Tuning a minibinder for a DUF2867 protein

The target was a DUF2867 domain-containing protein from Pseudomonadota.

Target sequence: MMKVIAAELPSHSALLKRVGALDFLDCYRVESVLEPRQAADIITDFPLWARSLIYVRNAITSPFGLSKNGPIAEDKVGFFPVESDSDSELIAGFNDKHLDFRVSVMSHQGHVYLATWVHPNNMAGTLYLNAILPFHIVIARNALMRVGSHCSRVRHEHLGKEKRS

Starting binder: EEEERKRRALLLALAAMAAMYYYMYKNGYLPGYEDEDEYYDRVDGADPKLIGLLVAAMQLFHDVLNNYV

Backbone model:
């Protein structure tokens, strides 16, 4: 049965090096055999119409040089620059004026973990984080449900067709 | 002119956030006083359209903060 649950990020995660005592950290997991990059692509895959809303945002906020794809980086998952990409963990995110943040997608013992770390740099960053927290919960858990749903169907078919060895 | 554009962008971001909060309140997507299992079942099955709107609202708010605050 596919189920997203709250979890602790495995202790050897590179994300844990960043976490300070007052920083935000959460983690969820779901049963999945996907590699970190495959899972991250599903997690950050937003509908095309949502991508179109970004252009509306730019029109409202734009007097600057245009950044149609967010921060300049050669390697991204969704809008997030990839910081590291290994066989067991992908970390992506960036720093800005109000927040430093990273997401970690980790494969461990038949599960995919999604962790989010945020360090607010000022009061506006703290207020933003608190204001968007319910949004983040819905987005993060639903994204992992998509990861588990994708792999769960494949795994069920595989187990159902293959007999025990 | 710059000040007026800043005010309009901020008001739009706040309005978008408020609208999404109201929708989440009405439809049970806010955490709190409900049975956690029912809340998580609802959240985990949320409509992709809602997910896209939440992301867009967060990004708008974040962008306005970074450009005008």
């Amino acid at each position: 049965m596919m189920k997203v649950i709250a979890a602790e990020l495995p202790s050897h995660s590179a994300l844990l090096k960043r976490v300070g005592a007052l920083d935000f950290l959460d983690c969820y997991r779901v049963e999945s055999v996907l590699e970190p990059r495959q899972a991250a692509d599903i997690i950050t895959d937003f509908p095309l119409w949502a991508r179109s809303l970004i252009y509306v945002r730019n029109a409202i906020t734009s007097p600057f040089g245009l950044s149609k794809n967010g921060p300049i980086a050669e390697d991204k998952v969704g809008f997030f620059p990839v910081e590291s990409d290994s066989d067991s963990e992908l970390i992506a995110g960036f720093n800005d004026k109000h927040l430093d943040f990273r997401v970690s997608v980790m494969s461990h013992q038949g599960h995919v973990y999604l962790a989010t770390w945020v360090h607010p740099n000022n009061m506006a960053g703290t207020l933003y984080l608190n204001a968007i927290l319910p949004f983040h919960i819905v987005i993060a858990r639903n994204a992992l449900m998509r990861v588990g749903s994708h792999c769960s169907r494949v795994r069920h078919e595989h187990l159902g067709k293959e007999k025990r060895s | 002119e710059e000040e007026e554009r800043k005010r309009r962008a901020l008001l739009l971001a706040l309005a978008a956030m408020a609208a999404m909060y109201y929708y989440m309140y009405k439809n049970g997507y806010l955490p709190g006083y409900e049975d956690e299992d029912e809340y998580y079942d609802r959240v985990d099955g949320a409509d992709p359209k809602l997910i896209g709107l939440l992301v867009a609202a967060m990004q708008l708010f974040h962008d306005v903060l970074n450009n005008y605050v």

All structures and shifts in binding described here came from computation, not experiment.

The first step put leucine in place of the binder's Glu2, asparagine in place of Ala46 and isoleucine in place of Leu53. Glu2 had no stable contact, Ala46 made a backbone hydrogen bond to the target's Asn142, and Leu53 lay against its Trp49. The modelled interface deteriorated. Ile53 still reached Trp49, but positions 44 and 46 both lost their bonds to Asn142, a plausible cause.

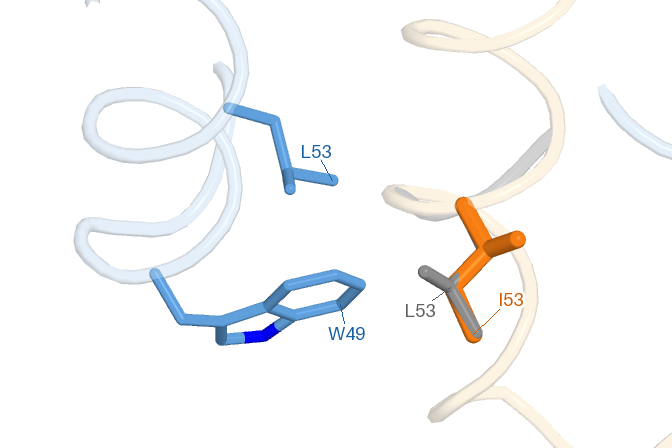
Isoleucine (orange) in place of the binder's Leu53 (gray), with the target's Trp49 and Leu53 (blue). Here and below, any dashes link polar atoms that lie close in one sampled model; the text follows the consensus of the predictions, so the two can differ.

The next step, again from the starting design, tried phenylalanine in place of both Tyr40 and Leu65, and glutamate in place of Asp44. On the target, Tyr40 touched Arg141, Leu65 touched Tyr128, and Asp44 made a salt bridge with Arg141 and a backbone hydrogen bond to Asn142. Predicted binding weakened. Those contacts survived, but the binder's Ile51 left the target's Val138 and Ile139, so the larger side chains may have disturbed nearby packing.

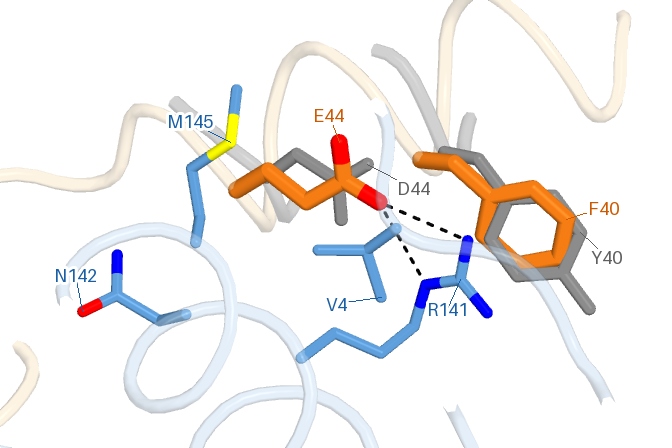
Glutamate at binder position 44 and phenylalanine at 40, with the target's Val4, Arg141, Asn142 and Met145.

Then came glutamate in place of Tyr40, lysine in place of Gly45 and arginine in place of Met58. Tyr40 rested on the target's Arg141, Gly45 grazed Asn142, and Met58 packed against Ile132 and Phe135, with a backbone hydrogen bond to Tyr128. This design was predicted to bind more tightly and became the baseline. Arg58 kept only Ile132 and Lys45 added little, so the likelier help was Glu40's negative charge beside Arg141.

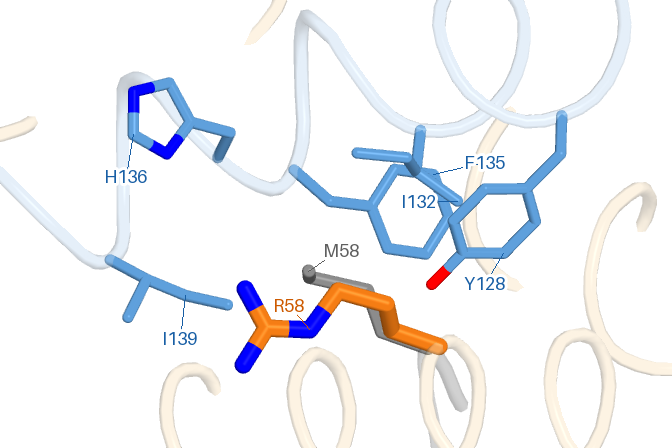
Arginine in place of the binder's Met58, with the target's Tyr128, Ile132, Phe135, His136 and Ile139.

The fourth step placed aspartate at Tyr21, in the binder's first helix, and leucine at Pro48. The tyrosine hydrogen-bonded to the backbone of the target's Ala131 and covered Pro134 and Phe135, while the proline skimmed Pro47 and Trp49. The modelled interface deteriorated sharply. Leu48 reached the target's Asn142, but Asp21 hardly made contact. A short, charged side chain probably suited this greasy patch poorly.

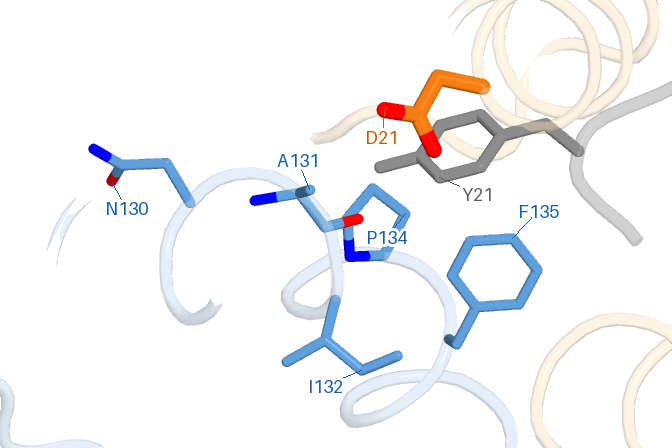
Aspartate in place of the binder's Tyr21, near the target's Ala131, Pro134 and Phe135.

Glutamate in place of Asp44 returned, now with phenylalanine in place of Asn66. Asp44 paired with the target's Arg141, and Asn66 hydrogen-bonded to Asp96, Lys97 and His98. The result was predicted to bind more weakly. Glu44 preserved the salt bridge, but Phe66 offered only packing, and the binder's His62 also lost its bond to Asp96. That polar stretch of the target seemed to prefer polar partners.

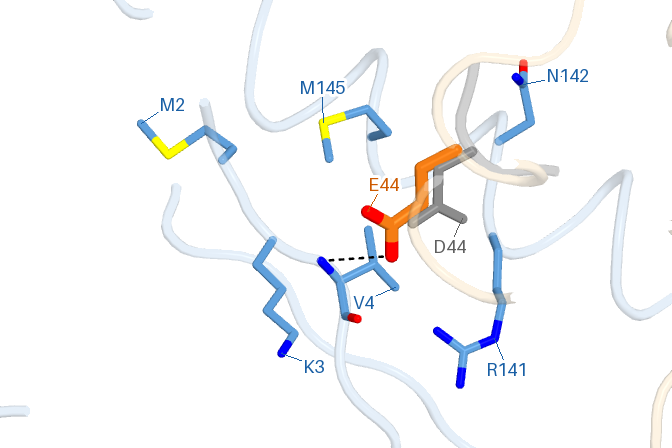
Glutamate in place of the binder's Asp44, with the target's Val4, Arg141, Asn142 and Met145.

In the binder's third helix, asparagine went in place of Gly52, which brushed the target's Trp49, and tyrosine in place of Arg58, which leaned on its Ile132. Predicted binding fell. Asn52 packed against Trp49 and Tyr58 added Tyr128, yet the binder's Met17, Asp44 and Ile51 lost contacts, perhaps because the added bulk shifted the fit.

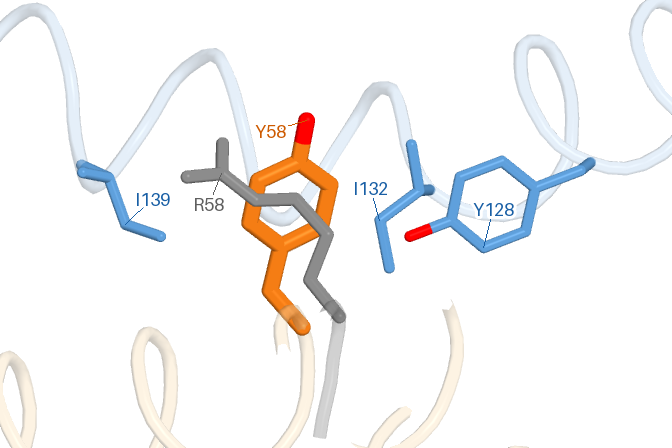
Tyrosine in place of the binder's Arg58, with the target's Tyr128, Ile132 and Ile139.

The seventh step used aspartate in place of Lys49 and threonine in place of Ala57. The lysine lay along the target's Trp49, and the alanine only just reached its Phe135. The modelled interface improved, and both changes joined the baseline. Asp49 accepted a hydrogen bond from the tryptophan, while the slightly larger Thr57 packed against Phe135. Either could have supplied the gain.

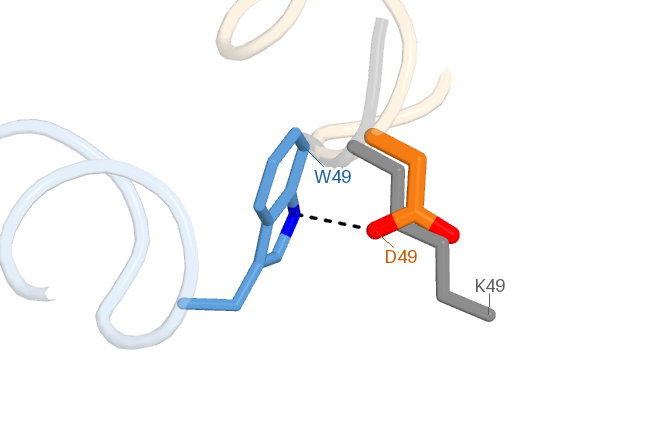
Aspartate in place of the binder's Lys49, beside the target's Trp49.

Next, isoleucine stood in place of Arg5, which touched the target's Phe64 and Gly65, and glutamine in place of Leu65, which touched its His98 and Tyr128. The binder was predicted to hold more weakly. Gln65 added hydrogen bonds to the target's His98 and Ala124, but Ile5 made no lasting contact. Losing arginine's reach, or leucine's nonpolar surface, may have outweighed the new bonds.

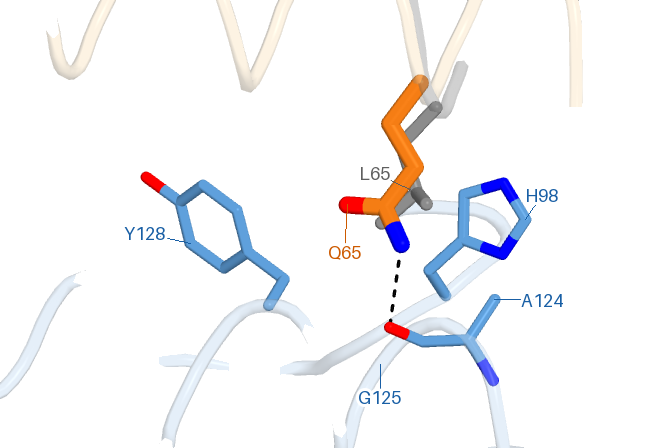
Glutamine in place of the binder's Leu65, with the target's His98, Ala124, Gly125 and Tyr128.

The ninth step put phenylalanine in place of Tyr21, serine in place of Asp49 and alanine in place of Leu53. Tyr21 bonded to the target's Ala131, and the other two engaged its Trp49. Predicted binding was much weaker, and the binder settled in a different position. Phe21 had no hydroxyl for the bond, and neither smaller residue held Trp49, so two anchors probably failed together.

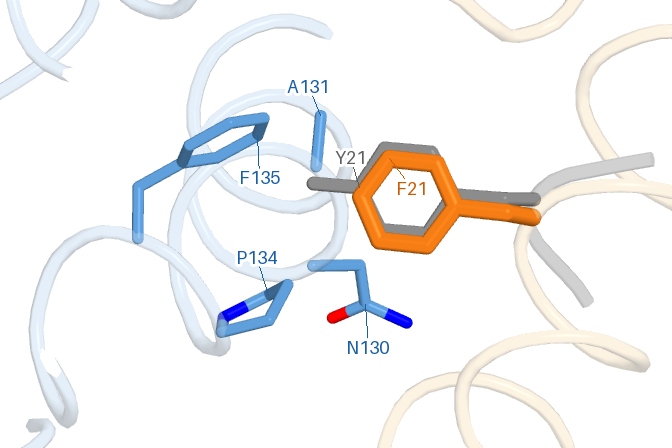
Phenylalanine in place of Tyr21, with the old binder overlaid on the new pose near the target's Ala131, Pro134 and Phe135.

Histidine in place of Tyr21 followed, with arginine in place of the loop residue Tyr29. Tyr21 spanned the target's Ala131, Pro134 and Phe135, whereas Tyr29 grazed Val138. The modelled interface deteriorated greatly. Arg29 remained peripheral, and His21 kept the bond to Ala131 but lost Pro134, suggesting that the hydrogen bond was not enough without the larger ring.

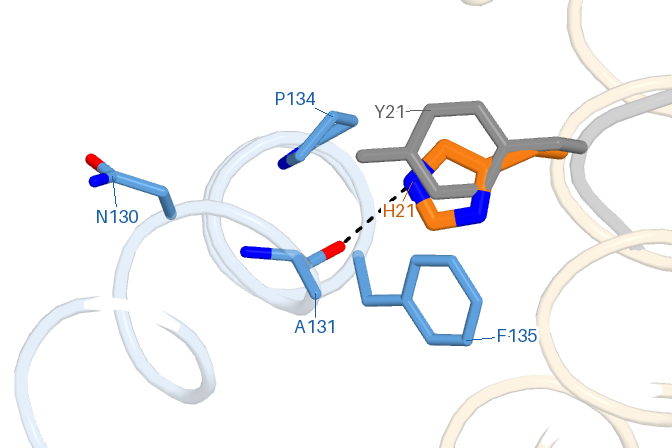
Histidine in place of the binder's Tyr21, with the target's Asn130, Ala131, Pro134 and Phe135.

The eleventh step restored lysine in place of Asp49, which bonded to the target's Trp49, and methionine in place of Arg58, which touched its Ile132. Predicted binding was about the same, and the baseline stood. Lys49 nearly lost the tryptophan, while Met58 regained the target's Tyr128 and Phe135. The effects may have cancelled, or both may have been small.

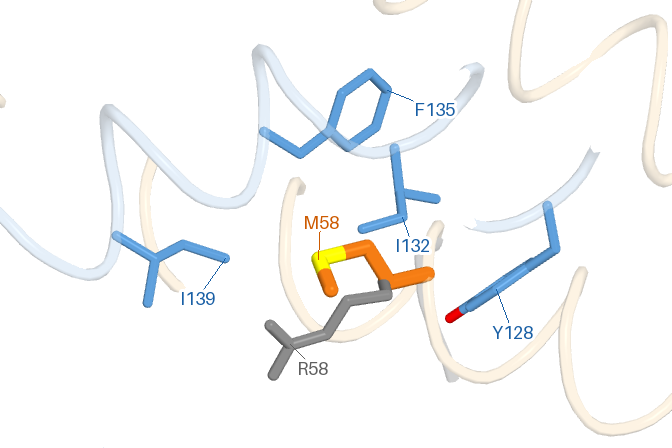
Methionine in place of the binder's Arg58, with the target's Tyr128, Ile132, Phe135 and Ile139.

Isoleucine then went in place of Met17, which lay on the target's Ala131 and Phe135, and phenylalanine in place of Arg58, beside its Ile132. This version was predicted to bind far more weakly. Ile17 lost Ala131, and Phe58 added Tyr128, as tyrosine had. Flexible chains may have fitted here better than branches or rings, though the contacts hardly explained so large a drop.

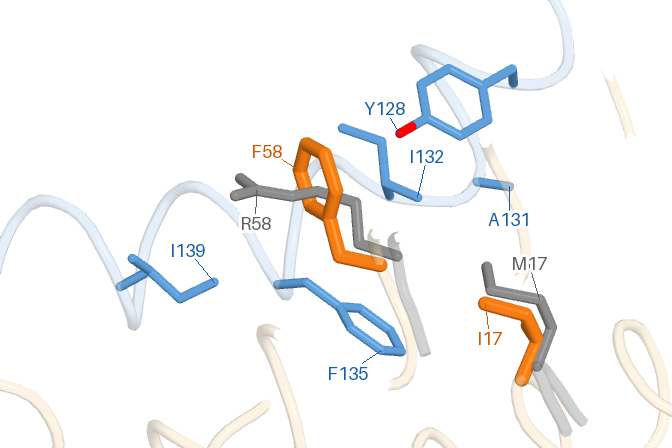
Phenylalanine at binder position 58 and isoleucine at 17, with the target's Tyr128, Ala131, Ile132 and Phe135.

Another step tried phenylalanine in place of Leu30, aspartate in place of Asn67 and proline in place of Val69. On the target, these residues respectively touched Pro134, touched Leu66 and made a backbone hydrogen bond to Lys97. The modelled interface worsened. Phe30 kept its partner, but Asp67 and Pro69 lost theirs. Proline's rigid backbone, which lacks an amide hydrogen, probably hindered the bond.

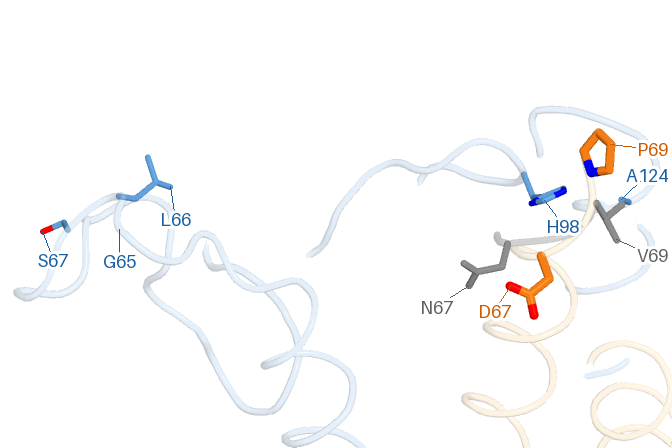
Proline at binder position 69 and aspartate at 67, with the target's Leu66, His98 and Ala124.

The fourteenth step brought leucine in place of Arg5, phenylalanine in place of Pro48 and tryptophan in place of Gly52. Arg5 touched the target's Phe64 and Gly65, while the other two sat lightly near its Pro47 and Trp49. Predicted binding dropped steeply. Leu5 lost contact, although both rings packed broadly around the target's Phe46 and Pro47. They may have crowded that loop rather than complemented it.

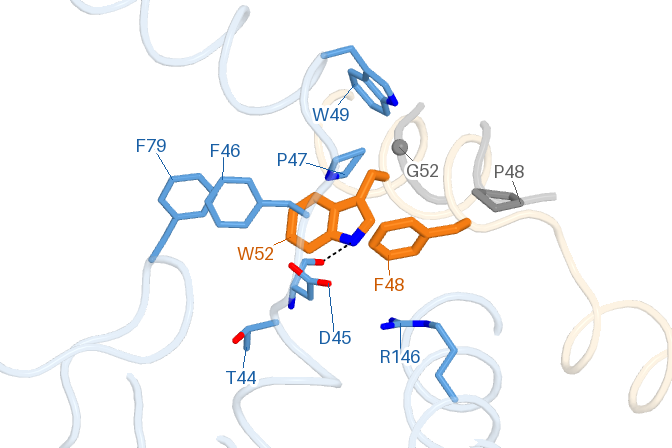
Tryptophan at binder position 52 and phenylalanine at 48, with the target's Asp45, Phe46, Pro47, Trp49 and Arg146.

Leucine was then tried in place of both Tyr21 and Asp44, the partners of the target's Ala131 and Arg141. The design was predicted to bind much more weakly. Leu21 still covered the target's Pro134 and Phe135, and Leu44 kept Met145, but their hydrogen bonds and the salt bridge were gone. Nonpolar packing apparently could not replace them.

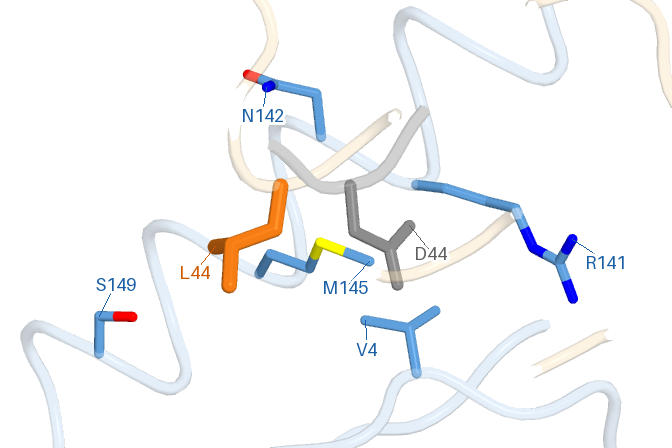
Leucine in place of the binder's Asp44, with the target's Val4, Arg141, Asn142 and Met145.

The sixteenth step put valine in place of Ala56, which grazed the target's Leu53, and serine in place of Val69, whose backbone bonded to its Lys97. The modelled interface improved, and both changes were kept. Val56 packed against the target's Ala50 and Leu53, while Ser69 retained the backbone bond and added one to His98. Each seemed to match its surroundings, one greasy and the other polar.

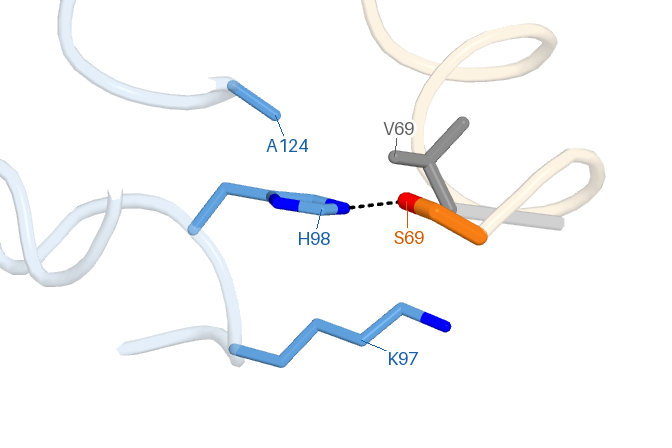
Serine in place of the binder's Val69, with the target's Lys97, His98 and Ala124.

That design was the best overall, predicted with a confident interface to bind far more tightly than the start. It carried Glu40, Lys45, Asp49, Val56, Thr57, Arg58 and Ser69.

Final binder: EEEERKRRALLLALAAMAAMYYYMYKNGYLPGYEDEDEYEDRVDKADPDLIGLLVVTRQLFHDVLNNYS

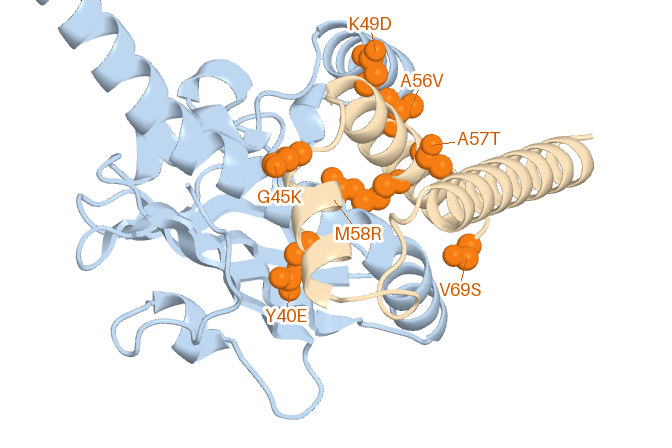
The final complex, with the target pale blue, the binder pale orange and the changed side chains as orange spheres.

Since changes always came in groups, credit for any one remains an inference. Still, the predictions favor a mostly nonpolar face over the target's helix from Ala131 to Ile139, supplied by the binder's Met17, Met20, Met24, Leu54 and Val55. At binder position 21 they favor tyrosine, which offers both a broad ring and a hydrogen bond; every design that replaced it fared far worse.

Around that core, they favor the binder's Glu40 and Asp44 against the target's Arg141, backbone bonds to its Asn142, and polar His62, Asn66 and Ser69 along its Asp96 to His98. Modest growth at binder positions 56 and 57 suited the model, as did a flexible chain at 58 and continued contact with the target's Trp49. The predictions discourage bulk at binder positions 48 and 52, rings at 58, lengthening Asp44, shortening Arg5, and trading polar anchors for hydrophobic residues.